Q: The target is a cadherin domain of human protocadherin Fat 4, with this sequence: TQPKYITILKEGEPIGTNVISIEAASPRGSEAPVEYYIVSVRCEEKTVGRLFTIGRHTGIIQTAAILDREQGACLYLVDVYAIEKSTAFPRTQRAEVEITLQDINDNPPVF

The binder is a nanobody, which starts as: EVQLVESGGGLVQPGRSLTLSCAASGFTIDDDFMGWYRQAPGKQRELVAAILPYDIVYADSVKGRFTISRDNAKNSIYLQMNSLRPEDTALYYCARDDPRSKYQDKVWGQGTQVTVSS

Predicted complex (target, then binder):
Amino acid sequence: TQPKYITILKEGEPIGTNVISIEAASPRGSEAPVEYYIVSVRCEEKTVGRLFTIGRHTGIIQTAAILDREQGACLYLVDVYAIEKSTAFPRTQRAEVEITLQDINDNPPVF
Amino acid sequence: EVQLVESGGGLVQPGRSLTLSCAASGFTIDDDFMGWYRQAPGKQRELVAAILPYDIVYADSVKGRFTISRDNAKNSIYLQMNSLRPEDTALYYCARDDPRSKYQDKVWGQGTQVTVSS
Repeated sequence: TQPKYITILKEGEPIGTNVISIEAASPRGSEAPVEYYIVSVRCEEKTVGRLFTIGRHTGIIQTAAILDREQGACLYLVDVYAIEKSTAFPRTQRAEVEITLQDINDNPPVF
Repeated sequence: EVQLVESGGGLVQPGRSLTLSCAASGFTIDDDFMGWYRQAPGKQRELVAAILPYDIVYADSVKGRFTISRDNAKNSIYLQMNSLRPEDTALYYCARDDPRSKYQDKVWGQGTQVTVSS
């Protein structure tokens, strides 16, 4: 069964804001290094651009854009591969991350 | 029907180069997860290179020597293999892995043999 992560992100956070950490289990423990890759980002059923990044060795997902729920925000689905690179038996695991934007109702005032 | 057809394998001397091709039919490769895998005799199939929407991945043993590329007009991916070593001898497979597919099964080609020998 593919792991699923669920989290909430406040809209309007700066680029580079930490969203959630992904951790893949390795049968060989920490001696089998894992590299993390985002393979798709969808807004409901539609593929969207590069709105998130993931730390190659840390599994930390960060924003790569400023997300505003009122201008097309949705429930984001981020698919992540974790690749265990070893000389003998490389493995690829998948995880799905659901990111819901929290509406902070903080529109700037009109002057 | 989804099909992947590899070509370009052969017998080459160490230090030489080959280009593998993988032609896709039955789908468009534009945004798909595509990759090259290889299987040496008596070993399990291993990832060689993959082209992802935002990244390219190489096995450590081929990094700096192999280059994966995509040509959307020809609906094909390629593997440029430079500085070939006897250890690169294997049956090379093209594969498609659509992360949006609920079945999550890879589609494989038939493979093309690469033999690196003096």

Where does it sit?

A: It covers a strand surface that includes target Y37, V39 and Y81, bordered by the basic residues R42, R50, R56, K85 and R94. Numbering runs sequentially along each chain, without an antibody scheme. All structures here are predicted, and the binding outcomes are computed from their interfaces, not measured.

Q: Binder F33, in CDR1, rests against target V39 and Y81. What does F33->Y do?

A: Predicted binding is weaker. The mutant has no reliable pose, so contacts cannot explain the loss, though the added hydroxyl may be hard to accommodate.

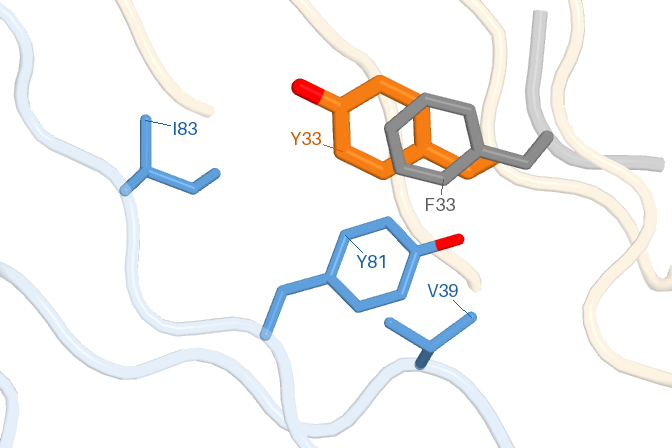
F33->Y, with the old side chain in gray, the new one in orange, and target V39, Y81 and I83 in blue. Dashes in these pictures mark polar contacts in a single prediction; only those that persist from model to model count as bonds in the text.

Q: In CDR3, D97 hydrogen-bonds to target Y81 and forms a salt bridge with R94. How about D97->R?

A: It underperforms in silico, and its placement is uncertain. Reversing the charge probably turns attraction to target R94 into repulsion.

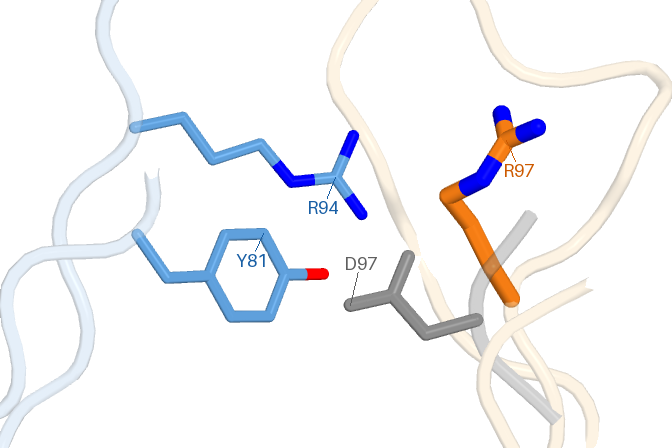
D97->R, overlaid on the earlier pose, with target Y81 and R94.

Q: What if F33->V changes the side chain lying on target V39 and Y81?

A: Predicted affinity is higher, and this mutant becomes the running best, on which further mutations are made. Valine keeps both contacts, which suggests that a compact nonpolar group fits here better than a ring.

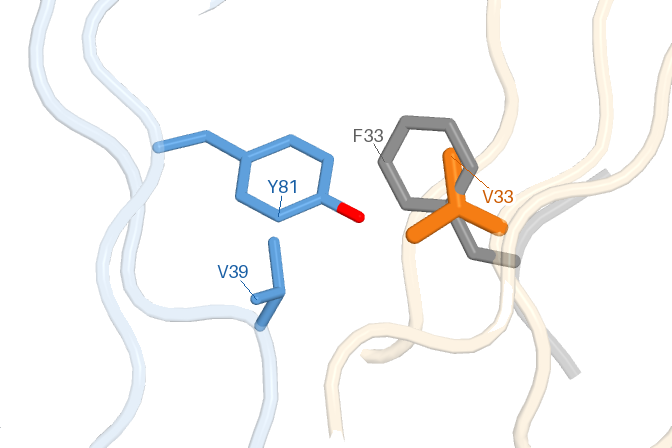
F33->V beside target V39 and Y81.

Q: In CDR2, Y54 now touches target I38 and R50, while D55 touches target Y37 and pairs with R56. Binder D97 holds target Y81 and R94, and binder D98 has a backbone hydrogen bond to that arginine. What about Y54->E + D55->K + D97->V + D98->Y?

A: Predicted binding is far weaker, with no dependable pose. Removing both salt-bridging acids is a plausible cause, but the mutations cannot be judged separately.

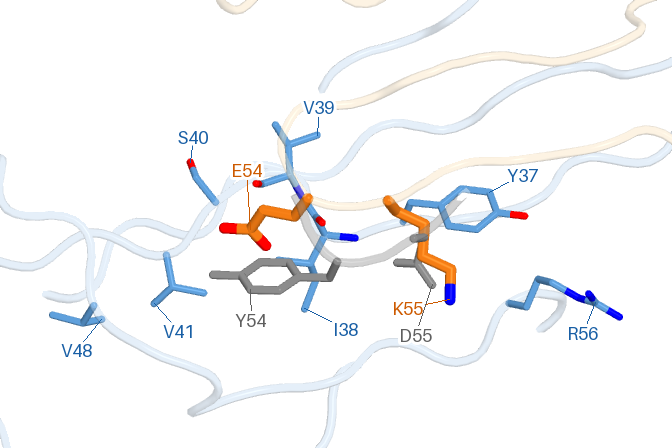
Y54->E + D55->K near target Y37, I38, V39 and R56.

Q: And Y54->N alone, replacing the ring against target I38 and R50?

A: That is computed to be unfavorable. N54 makes no lasting contact, the pose shifts, and binder R100 comes near the similarly charged target R42. Asparagine seems too small to replace the ring's packing.

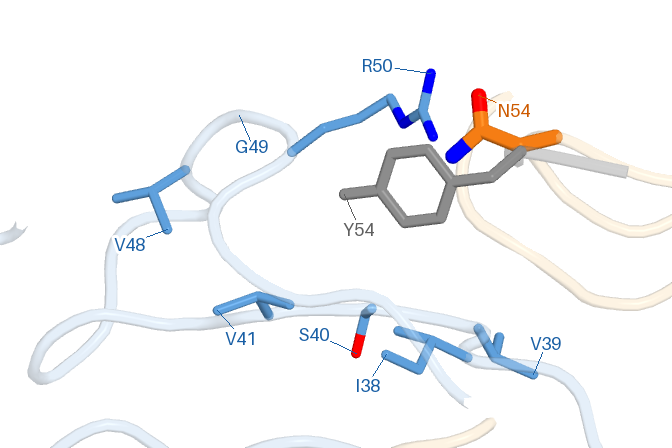
Y54->N with target I38, S40, V41 and R50.

Q: Binder L52 touches target Y37 and V39, and binder P53 also touches V39. In CDR3, D98 has its backbone bond to target R94, and K106 has no steady partner. What comes of L52->F + P53->L + D98->Y + K106->D?

A: Predicted affinity is lower. F52 adds target Y81, Y98 lies against target V39, D79, Y81 and R94, and D106 pairs with R94. However, L53 only grazes the surface, binder P99 loses target V39, and binder S101 loses its backbone bond to target R94. The gains may not repay the disturbed loop contacts.

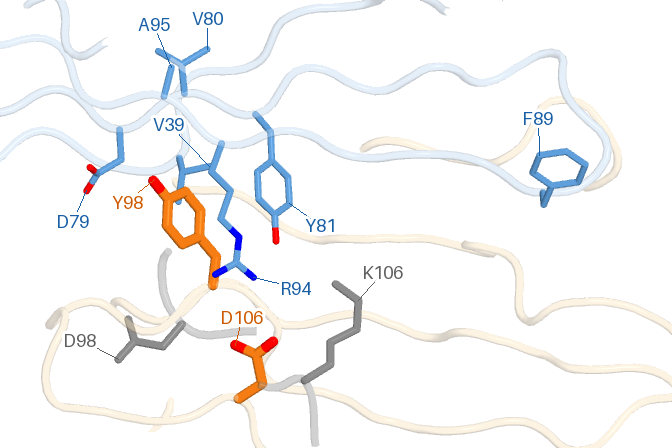
D98->Y + K106->D with target V39, D79, Y81 and R94.

Q: Take L52->K + D55->I + D98->Y + R100->D. The old residues meet target Y37, V39, R56, R94 and, for R100, R42. How does it fare?

A: It underperforms badly in silico and cannot be placed with confidence. A charge on the nonpolar patch and the lost acid beside target R56 could both contribute.

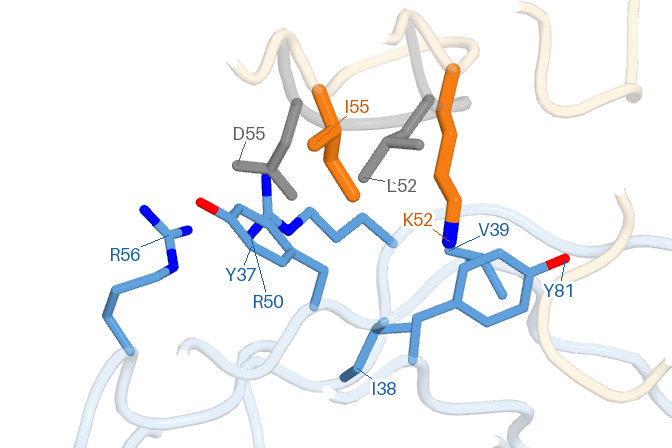
L52->K + D55->I, overlaid on the earlier pose, with target Y37, V39 and R56.

Q: Binder Y54 touches target I38 and the positively charged R50. What happens with Y54->D?

A: It is predicted to impair binding. D54 only brushes target R50, although binder D97 gains packing on target Y81. A short acid apparently cannot stand in for a broad ring.

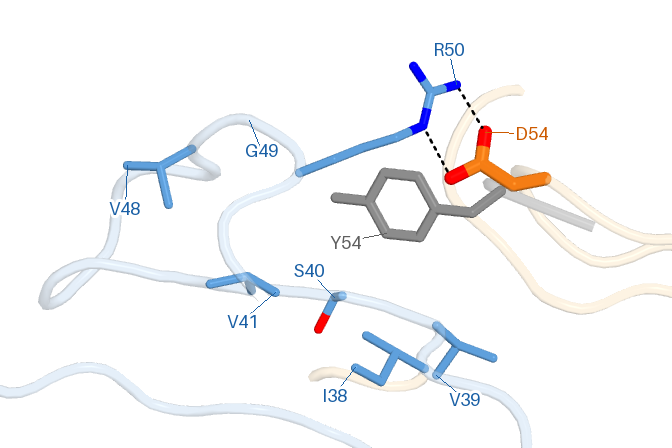
Y54->D near target I38, G49 and R50.

Q: How does Y54->V do in that same spot by target I38 and R50?

A: Predicted affinity is much lower, and no trustworthy pose emerges. Valine is nonpolar, but it probably lacks the reach.

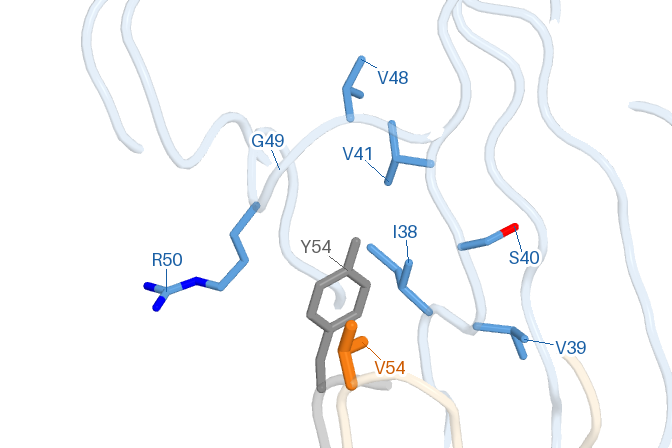
Y54->V with target I38, V41 and R50.

Q: In CDR3, P99 sits on target V39, S40 and Y81, with a backbone hydrogen bond to R94. What about P99->Y?

A: Predicted binding is about the same, so proline stays. Tyrosine keeps the packing and adds target D79 but loses the backbone bond, perhaps an even trade.

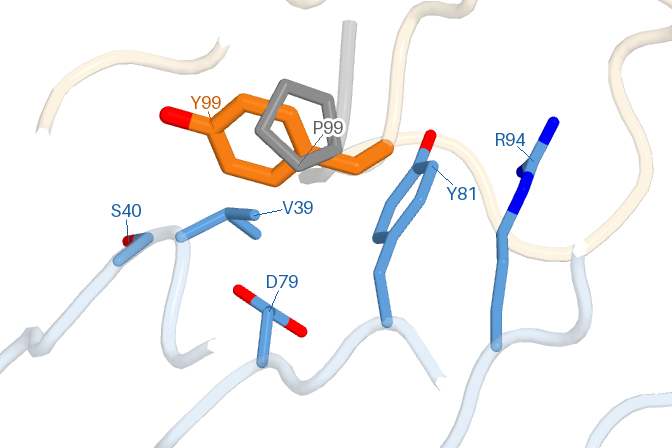
P99->Y among target V39, S40, D79, Y81 and R94.

Q: What does Y54->L make of the contact with target I38 and R50?

A: This mutant underperforms in silico. L54 hardly reaches target R50 and binder L52 loses target V39, though binder K106 gains a hydrogen bond to target T92. Leucine seems to cover this surface less well than a flat ring.

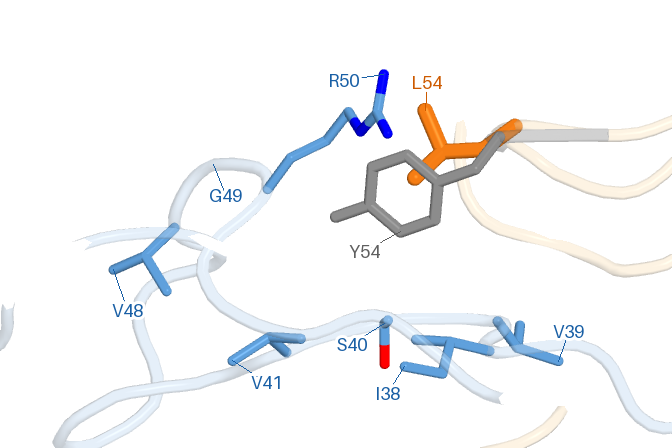
Y54->L beside target I38, V39 and R50.

Q: Binder D55 leans on target Y37 and forms a salt bridge with R56. What follows from D55->Q?

A: Predicted binding is far weaker, with the pose left unresolved. Glutamine is polar but neutral, so the missing charge is the likely cause.

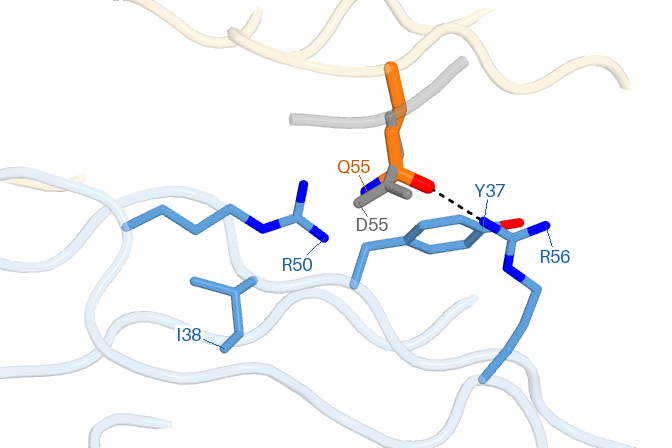
D55->Q with target Y37, I38, R50 and R56.

Q: And D55->F, at the same contact with target Y37 and R56?

A: It is computed to be unfavorable. F55 still touches target Y37, but the salt bridge is gone and the pose shifts. Contacts gained with target Y81, T92 and Q93 come with others lost at I38, V39 and R94. Packing apparently does not replace the charge pair.

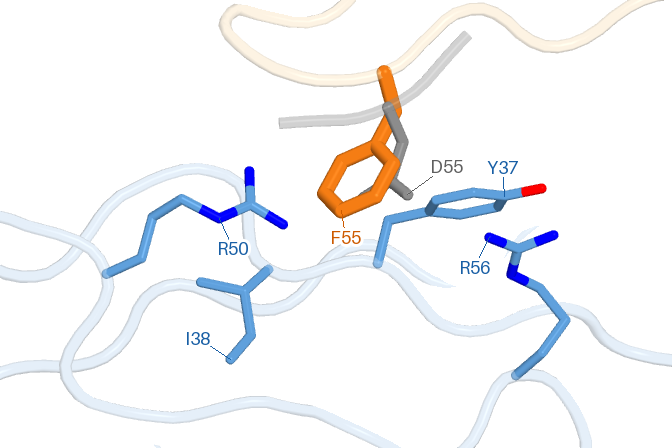
D55->F near target Y37, R50 and R56.

Q: What about Y54->W, exchanging the ring that lies on target I38 and R50?

A: It is predicted to improve binding and joins V33 in the running best. W54 keeps both contacts and adds target S40, V41 and G49. The larger ring probably spans a surface that the smaller replacements leave uncovered.

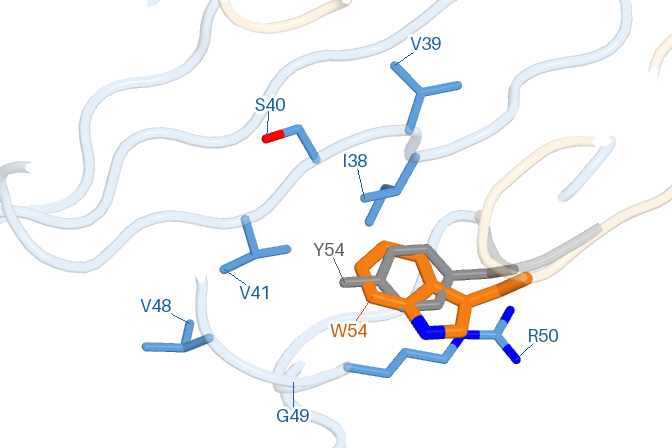
Y54->W with target I38, S40, V41, G49 and R50.

Q: Binder D31 and D105 have no steady contacts, V33 touches target V39 and Y81, and W54 covers the patch just described. What does D31->L + V33->F + W54->Y + D105->E give?

A: Predicted affinity is much lower. L31 reaches target T47, while E105 finds no partner. F33 and binder P99 lose target V39. Y54 gains hydrogen bonds to target V48 and R50 but gives up I38, V41 and G49. Undoing both earlier gains probably matters, though the other mutations may contribute.

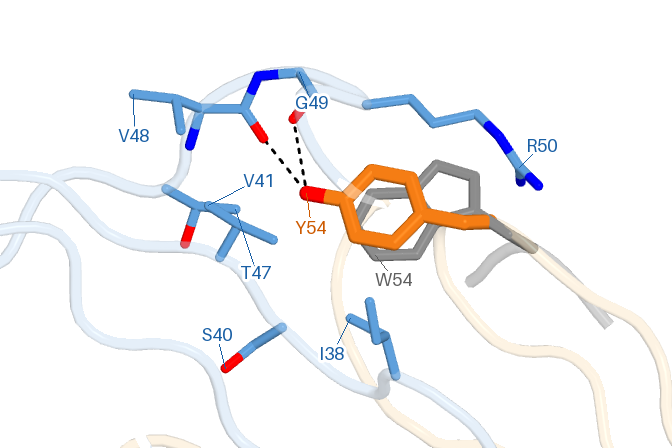
W54->Y among target I38, S40, V48 and R50.

Q: In CDR3, D97 engages target Y81 and R94, S101 has a backbone bond to that arginine, and Y103 and K106 lack steady contacts. How about D97->E + S101->A + Y103->E + K106->F?

A: It outperforms the running best in silico and replaces it. E97 keeps the hydrogen bond and salt bridge while also packing against target Y81, and A101 keeps the backbone bond. E103 skims target R94, F106 has no stable contact, and binder P99 loses target S40. The longer acid may fit better, but no single mutation can take the credit.

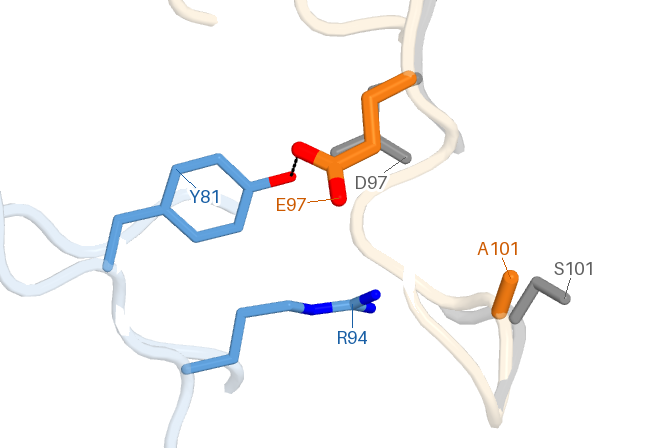
D97->E + S101->A beside target Y81 and R94.

Q: Binder D55 now pairs with both target R50 and R56 while touching Y37. What does D55->W do?

A: It is computed to be strongly unfavorable. W55 touches the same residues but cannot form their salt bridges. Despite some new packing elsewhere, binder E97 loses its bridge to target R94, and binder W54 and P99 lose packing. The lost charge and added bulk probably unsettle the wider interface.

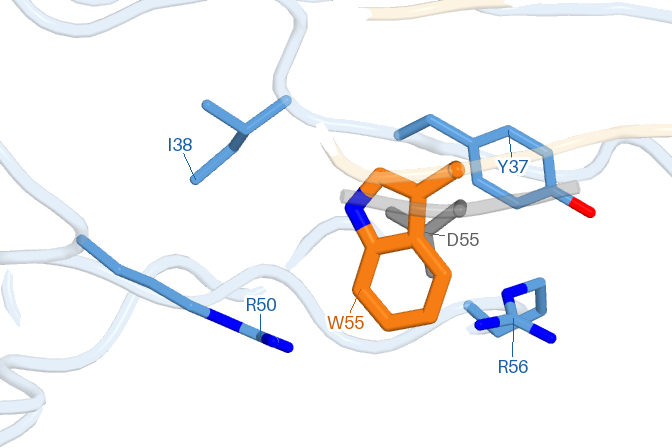
D55->W with target Y37, R50 and R56.

Q: Binder W54 covers target I38, S40, V41, G49 and R50. What is the result of W54->L?

A: Predicted binding is weaker. L54 makes backbone hydrogen bonds with target V39 and R50 but packs only against V39 and S40. Binder V33 and Q104 lose contacts, and binder D60 and R100 approach like charges at target E35 and R42. Again, a broad ring seems to matter.

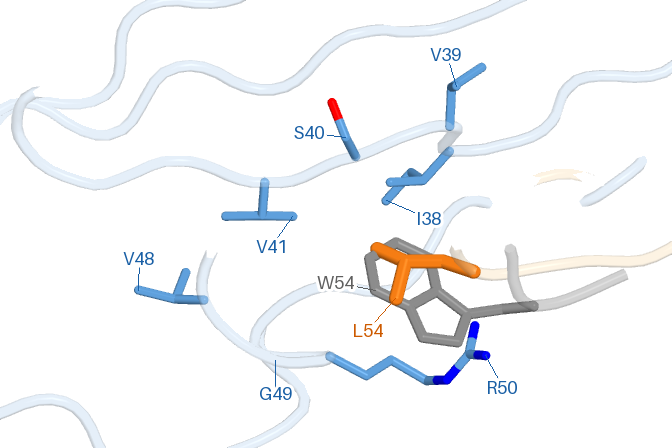
W54->L near target I38, V39, S40 and R50.

Q: Which design comes out best overall?

A: It carries F33->V + Y54->W + D97->E + S101->A + Y103->E + K106->F. Its predicted binding is far stronger than the starting design's, though the modelled interface is only moderately confident.

Its sequence is: EVQLVESGGGLVQPGRSLTLSCAASGFTIDDDVMGWYRQAPGKQRELVAAILPWDIVYADSVKGRFTISRDNAKNSIYLQMNSLRPEDTALYYCAREDPRAKEQDFVWGQGTQVTVSS

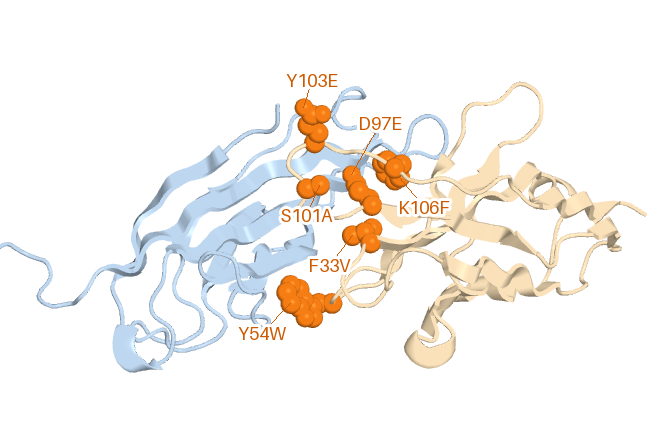
The final complex, with the target pale blue, the binder pale orange, and side chains that differ from the start as orange spheres.

Q: So what does this target want from a binder?

A: The predictions favor nonpolar packing around target V39 and Y81, flanked by acids facing the target's arginines. On the binder, that means a compact valine at 33, a broad tryptophan at 54, and aspartate at 55 for target R50 and R56. They also favor an acid at 97 for target Y81 and R94, although glutamate's advantage appears only within a group of mutations. Binder L52, P53 and P99 complete the packing on target V39, and the CDR3 backbone bonds to target R94.

They disfavor aromatic rings at binder position 33, smaller nonaromatic residues at 54, loss of the acid at 55, and arginine at 97. New contacts that displace existing ones bring no dependable gain in predicted affinity.